# Mutating a nanobody against ribosomal protein S18-alanine N-acetyltransferase

The target is ribosomal protein S18-alanine N-acetyltransferase from Chloroflexota.

Target sequence: MGDLTLRHMRGADVTSVIEIDRLSFDPSWPASSYYFEVNKSTCSHMVVLEQGEPNGLSASRWWANLRGRQATEIIGYGGLWCIQEEAHISTIAMHPDQRGHGYGELMLVAMLSRAVRLQAQYCVLEVRVSNTVAQALYEKYHFTVRGVKKKYYQNKEDAYDMRLEFNEDVAAYLHEQYDLLCVRLDFTDHYSTTPHPRLG

Starting nanobody binder, numbered sequentially along the chain: QVQLVESGGGLVQAGGSLRLSCAASGSISSFRAMGWYRQAPGKERELVAAILIRNGRPYYADSVKGRFTISRDNAKNTVYLQMNSLKPEDTAVYYCAANRYSGGRNYWGQGTQVTVSS

Structure prediction before any mutation:
């Protein structure tokens, strides 16, 4: 298992992020949307999960290092929009080969923890009605279904509109879950409490 | 620097019990959490149990719930894993891990072997 780091997304990450997006979503967001979120948005707090190499370099990573690329790989990302009292989880995705390790939960907890620090009063998200795995994760963190957005996705699938109210009990629960994740996943966090490079 | 030293591993028949100990070289009150991982041959290391040091709340993997109990002794700076009703699939090297409030990566012990024979 290589070293795990959560950090703010950078423009240089977008190429790797769109590869994961295309493996995870249909339709995918265009690269220009990610560049806007990172470089221009006044409310976006995008996060990446990056993994260092556990042992030696593969041939493809050797070429990346030679060209000055990082010795790390982006294995997942998330999007958080914060405007006034509302937080919105815009996206969470893991590379398919990296699913099942609890990394999606880590990114969710990091984004929710950041939203609380930014004084959001509630968080919203949309999730496909067919995506029962993601729904179960959100329900674990006290999201509830507040409505249905009909034919929300391009394939005409409905979305559940889910909402979490931030109160003292939820904040305490998040703190406990974060502490457990720290020992469980053994990561470095340069996101949850780290000022955003542009927004502070 | 914190050292973690595991003990209590060994060979045991299925259905038997073992108690693992993890002694820290410093006060465990500085940790947010401590836990036990295991790694069987050819498998990835997995969390088995963890304990939040502040409030003593335990957490368990589904595969060990009801059979394993994690506990702590602050005076001895030690965390224990009581393993009951052991199964051959519990055979692994067991590692102690600890995460400090000051942040950063886990501290790890060197591991102790547990072998459960049928």

All structures and binding effects described here come from computed models of the complex, not from measurements.

## Mutant 1: R105Q

Binder R105, in CDR3, forms salt bridges with target D3 and D186, hydrogen-bonds to the D186 backbone and rests against F187. What happens when neutral glutamine takes its place?

Prediction: The modelled interface deteriorates sharply, and the binder has no reliable placement on the target. Glutamine can form hydrogen bonds but not salt bridges, so the lost charge and reach probably matter. The starting design remains the current lead.

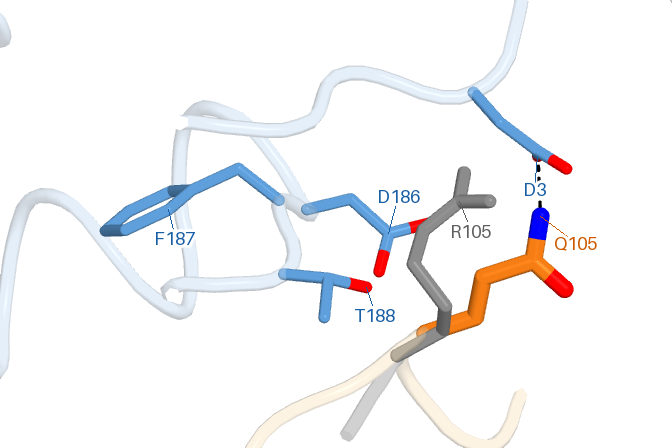
R105Q is shown with the old side chain in gray, the new one in orange, and target D3, D186, F187 and T188 in blue. Throughout, dashed lines are the polar contacts of just the one model drawn; the text follows the consensus of the predictions, so the two can differ.

## Mutant 2: Y59W

In CDR2, binder Y59 lies against target L180. How does a larger aromatic side chain fare here?

Prediction: The mutation is harmless but brings no clear gain, and it is not kept. W59 still covers target L180, although binder Y37 stops packing against target R184. Either ring seems to suit the nonpolar leucine.

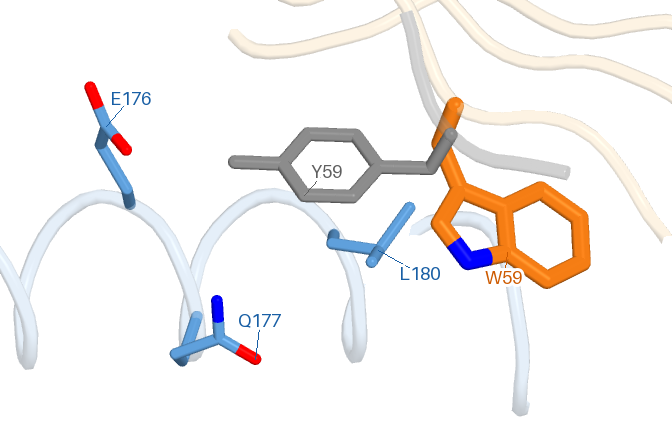
Y59W appears beside target E176, Q177 and L180.

## Mutant 3: R32H+L52N

Binder R32, in CDR1, makes a salt bridge with target D179 and touches Y178 and C182. Binder L52, in CDR2, leans on target E176 and D179. What do histidine and asparagine do in their places?

Prediction: Together they are very harmful, leaving no dependable model of the complex, and both are dropped. Loss of the salt bridge, of the leucine packing or of both could be responsible.

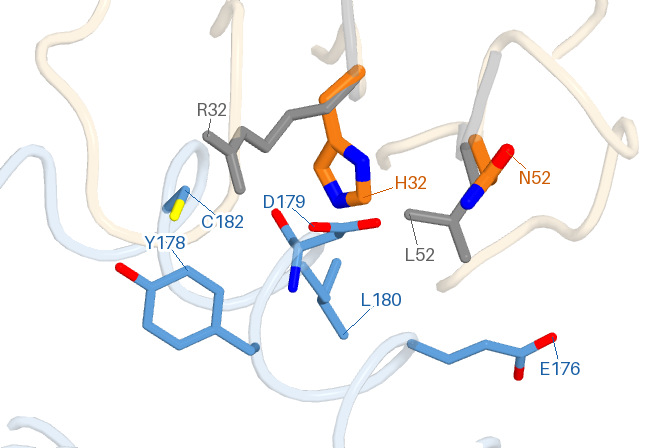
R32H+L52N is laid onto the current lead's pose, with target E176, Y178, D179, L180 and C182.

## Mutant 4: A33V

The methyl group of binder A33, in CDR1, meets target V183. What follows if this nonpolar side chain grows into valine?

Prediction: The modelled interface deteriorates greatly, so alanine stays. The binder's position becomes uncertain, perhaps because a branched side chain cannot fit so close to the target helix.

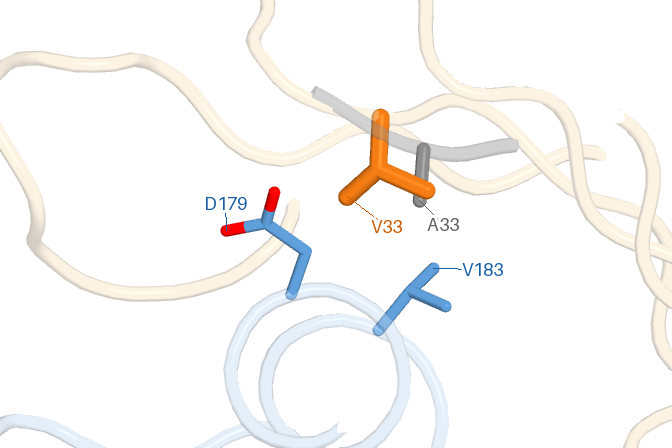
A33V is drawn with target D179 and V183.

## Mutant 5: A33Y

Tyrosine offers a flat ring and a hydroxyl group at the same contact between binder A33 and target V183. How does the interface respond?

Prediction: This mutation is also strongly harmful and is discarded. No convincing bound arrangement emerges. Valine and tyrosine differ in shape but both exceed alanine in size, which suggests that space here is tight.

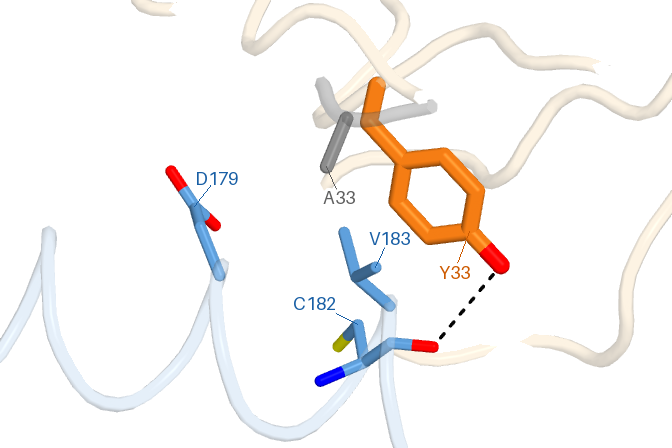
A33Y is shown near target D179, C182 and V183.

## Mutant 6: A33P+R105A

Binder A33 touches target V183, while binder R105 engages target D3, D186 and F187. What comes of placing proline at the first site and alanine at the second?

Prediction: The pair is highly harmful, yields no trustworthy pose and is not retained. Proline may disturb the CDR1 backbone, and alanine cannot form salt bridges, but their separate effects are unknown.

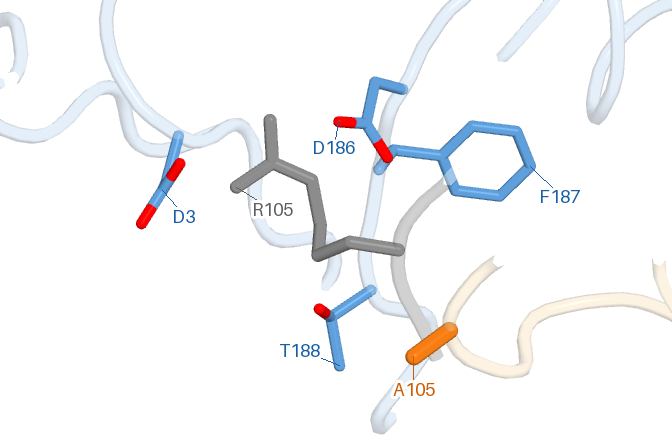
The R105A mutation is shown with target D3, D186, F187 and T188.

## Mutant 7: R32H

Binder R32 sits against target Y178 and C182 and pairs with D179. What does histidine do here when binder L52 is left intact?

Prediction: The modelled interface deteriorates severely, with no reliable pose, and arginine stays. Histidine is shorter and mostly uncharged, so it probably cannot replace the salt bridge. R32H alone could explain the outcome of R32H+L52N, leaving the effect of L52N unresolved.

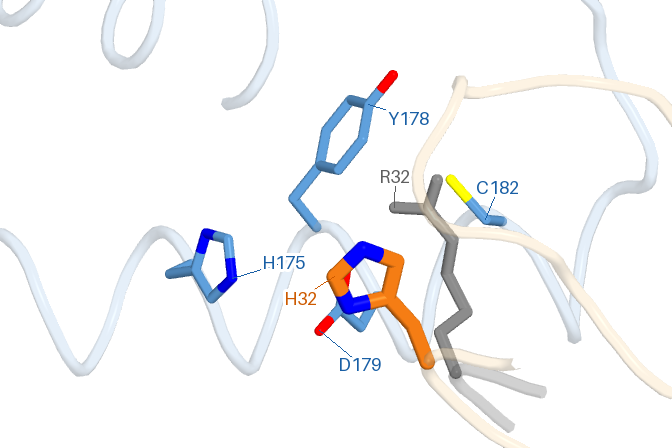
R32H appears with target H175, Y178, D179 and C182.

## Mutant 8: R105S

Binder R105 reaches the acidic side chains of target D3 and D186. How does small, polar serine compare?

Prediction: Serine is very harmful and is set aside. The binder again cannot be placed with confidence. Both glutamine and serine fall far short, suggesting that this patch favors a long, positive side chain over mere polarity.

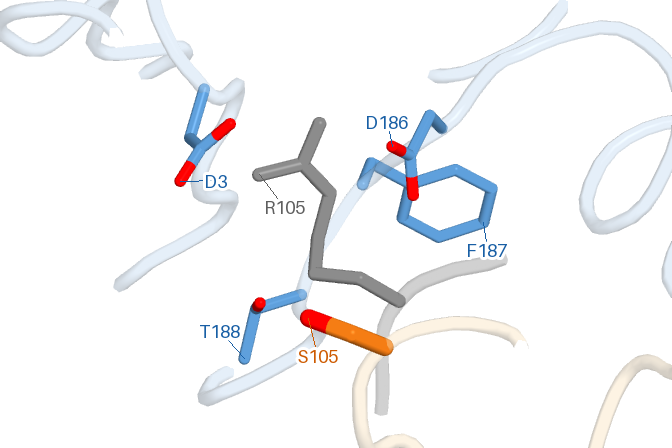
R105S is drawn beside target D3, D186, F187 and T188.

## Mutant 9: G104Y

Binder G104, in CDR3, only grazes target F187. What does adding a tyrosine side chain do?

Prediction: The modelled interface is essentially unchanged, and the current lead keeps glycine. Y104 reaches target T188 and D189, but a ring lying against these polar loop residues apparently adds little.

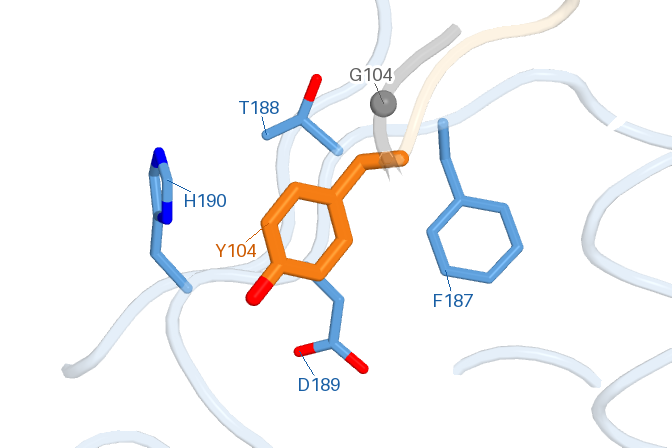
G104Y is shown with target F187, T188, D189 and H190.

## Mutant 10: R54L+R57K

In CDR2, binder R54 has no consistent contact with the target, while binder R57 forms a salt bridge with target E176. What happens when they become leucine and lysine?

Prediction: The modelled interface improves, and this mutant becomes the current lead. K57 keeps the salt bridge, and L54 makes no lasting contact. The contacts do not explain the gain, and neither mutation can be credited alone.

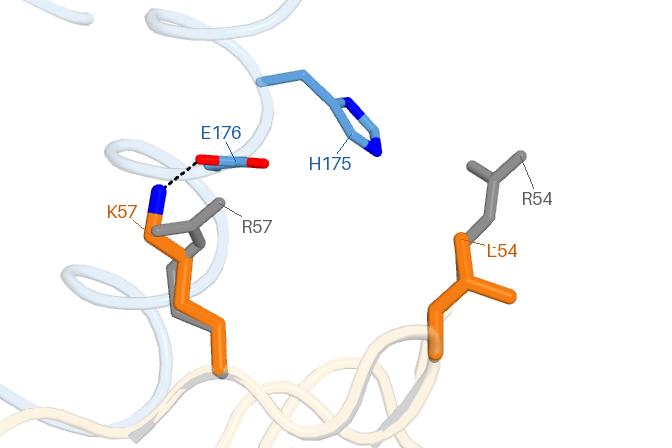
R54L+R57K appears with target H175 and E176.

## Mutant 11: G104T

In the current lead, binder G104 still only brushes target F187. How does compact, branched threonine fare there?

Prediction: The mutation is helpful and joins R54L+R57K in the current lead. T104 nestles against target C182 and F187 and hydrogen-bonds to the F187 backbone, while binder R105 loses its packing against target D3. Unlike tyrosine, threonine seems to have the right shape to combine close packing with a hydrogen bond here.

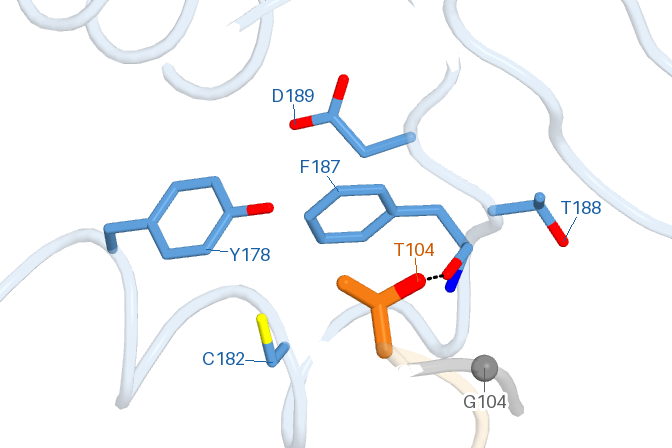
G104T is drawn among target Y178, C182, F187, T188 and D189.

## Mutant 12: G56D

Binder G56 lies in CDR2 and makes no regular contact with the target. What is the effect of a negatively charged aspartate?

Prediction: The modelled interface improves, so G56D is added to the current lead. D56 has no steady target partner either. An effect on loop shape or charge is possible, but the contacts offer no explanation.

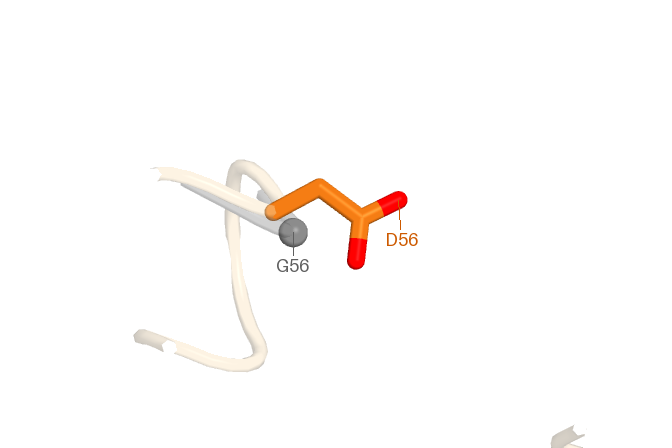
G56D is shown with no target residue close enough to draw.

## Mutant 13: A50K

Binder A50, in CDR2, lightly touches target L180 and V183. What happens with a long, charged lysine in this spot?

Prediction: Lysine is strongly harmful and is not kept. The complex has no well-defined arrangement, plausibly because lysine forces bulk and charge against a nonpolar part of the helix.

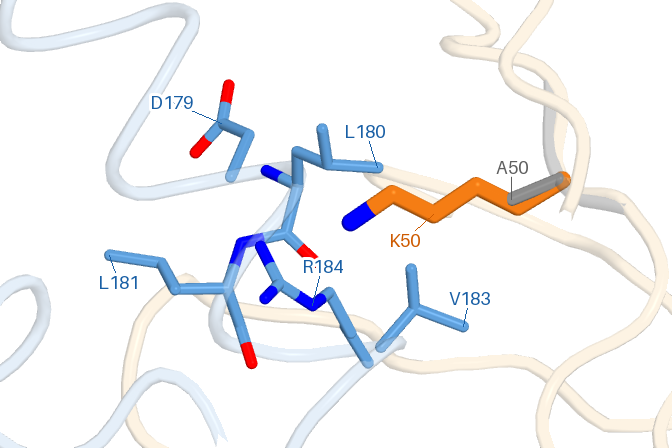
A50K is overlaid on the current lead's pose, with target D179, L180, L181, V183 and R184.

## Mutant 14: G35T

Binder G35, in CDR1, makes only glancing contact with target V183. What does threonine do in place of this glycine?

Prediction: The modelled interface deteriorates greatly, and glycine stays. T35 does pack against target V183, but binder A33 loses that contact. Target R184 also loses its backbone hydrogen bond to binder Y37 and its packing with binder L47, both framework residues. The added side chain probably wedges the helix away from them.

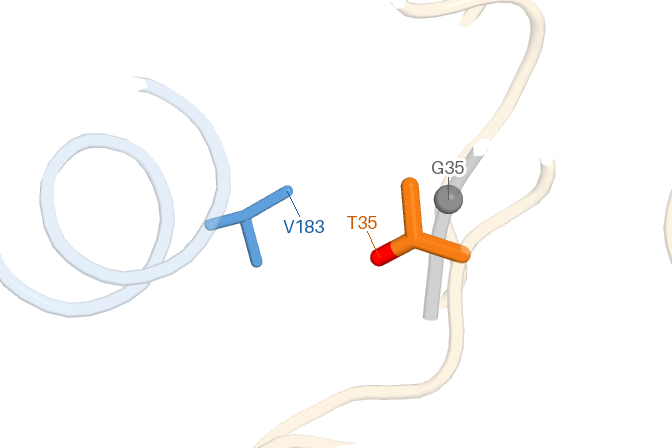
G35T appears next to target V183.

## Mutant 15: Y101W

Binder Y101, in CDR3, just reaches target D179. How does the broader ring system of tryptophan compare?

Prediction: The swap is very harmful and is dropped. W101 packs against target D179, and binder W108 gains packing against target D186. These additions do not explain the decline, but they show that extra contact need not mean a better model.

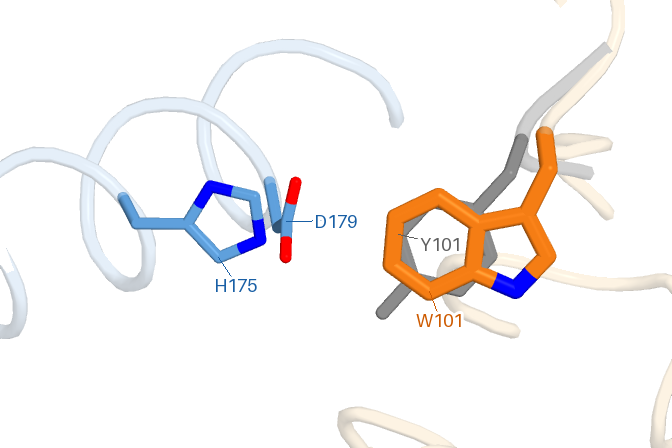
Y101W is shown with target H175 and D179.

## Mutant 16: T104S+N106T

In the current lead's CDR3, T104 touches target Y178, C182 and F187 and hydrogen-bonds to the F187 backbone. Binder N106 packs against and hydrogen-bonds with target V183 and D186. What follows when each becomes another small polar residue?

Prediction: The modelled interface deteriorates sharply, no credible pose remains, and neither mutation is kept. Serine lacks threonine's methyl group, and threonine lacks asparagine's amide. Either loss, or both, could be to blame.

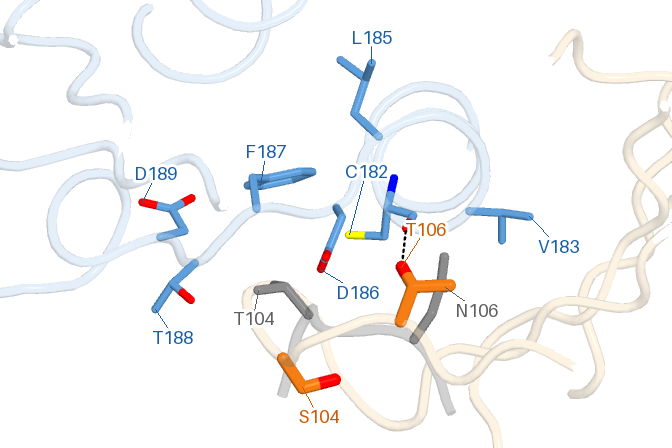
T104S+N106T is drawn with target residues including C182, V183, D186 and F187.

## Mutant 17: N55S+P58T

In CDR2, binder N55 hydrogen-bonds to target E176, while binder P58 has no persistent target contact. What do serine and threonine change?

Prediction: The pair is harmless, with no clear benefit, and is not carried forward. Neither new residue holds a contact with the target. The lost hydrogen bond seems dispensable in this combination, perhaps because binder K57 also engages target E176.

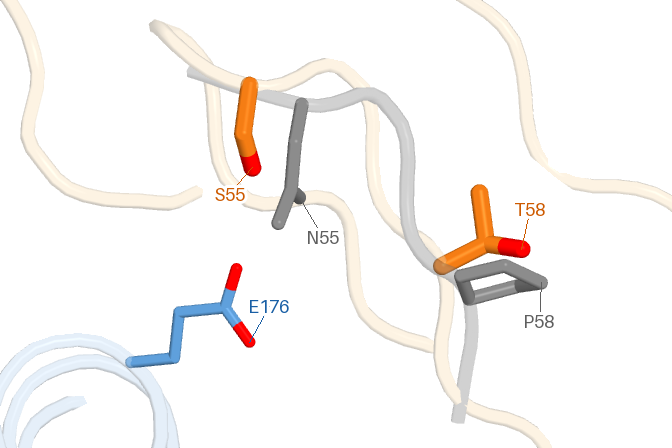
N55S+P58T appears with target E176.

## Mutant 18: Y101H

Binder Y101 sits at the edge of contact with target D179. How does the smaller ring of histidine fare?

Prediction: Histidine is highly harmful, so tyrosine stays. H101 makes no steady contact with the target. Since both larger and smaller rings fare badly, tyrosine may help shape CDR3, although the target contacts cannot establish this.

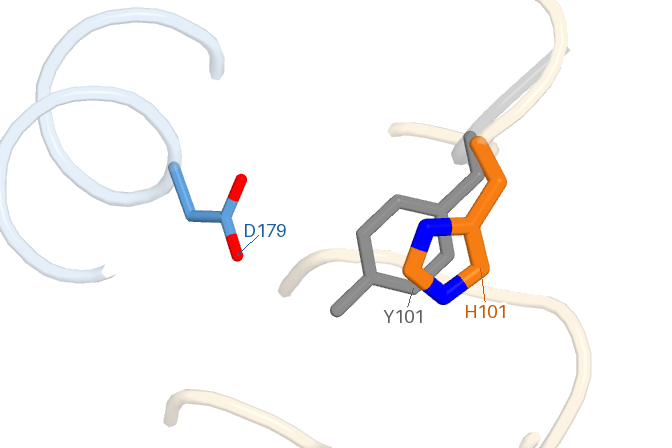
Y101H is shown near target D179.

## The final design: R54L+G56D+R57K+G104T

The best design overall is the lead reached with mutant 12. Its modelled interface improves greatly on the starting one and is predicted with moderate confidence.

Final sequence: QVQLVESGGGLVQAGGSLRLSCAASGSISSFRAMGWYRQAPGKERELVAAILILNDKPYYADSVKGRFTISRDNAKNTVYLQMNSLKPEDTAVYYCAANRYSGTRNYWGQGTQVTVSS

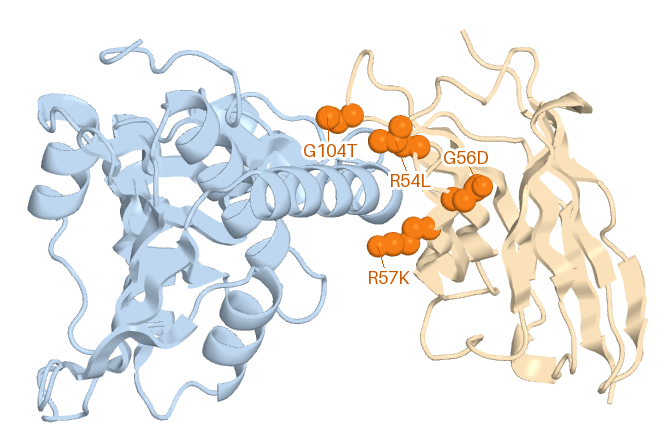
The whole final complex shows the target in pale blue and the binder in pale orange, with side chains that differ from the start as orange spheres.

## What this target wants from a binder

The predictions favor a binder that fits closely around the target helix spanning E176 to L185 and the loop that follows. Positive side chains meet the acidic residues: binder R32 pairs with target D179, binder R105 with target D3 and D186, and lysine or arginine at binder position 57 with target E176.

Near target V183, the models favor the small binder residues A33, G35 and A50. Around them, binder Y37, N99 and N106 hydrogen-bond to the target backbone, and tyrosine or tryptophan at binder position 59 covers target L180. Threonine is preferred at binder position 104, where it adds packing and a hydrogen bond to the target F187 backbone. R54L+R57K and G56D are also favored, for reasons the contacts leave open.

The predictions argue against replacing binder R32 or R105 with shorter, neutral residues, adding bulk at binder positions 33, 35 or 50, exchanging binder Y101 for tryptophan or histidine, and making T104S+N106T together.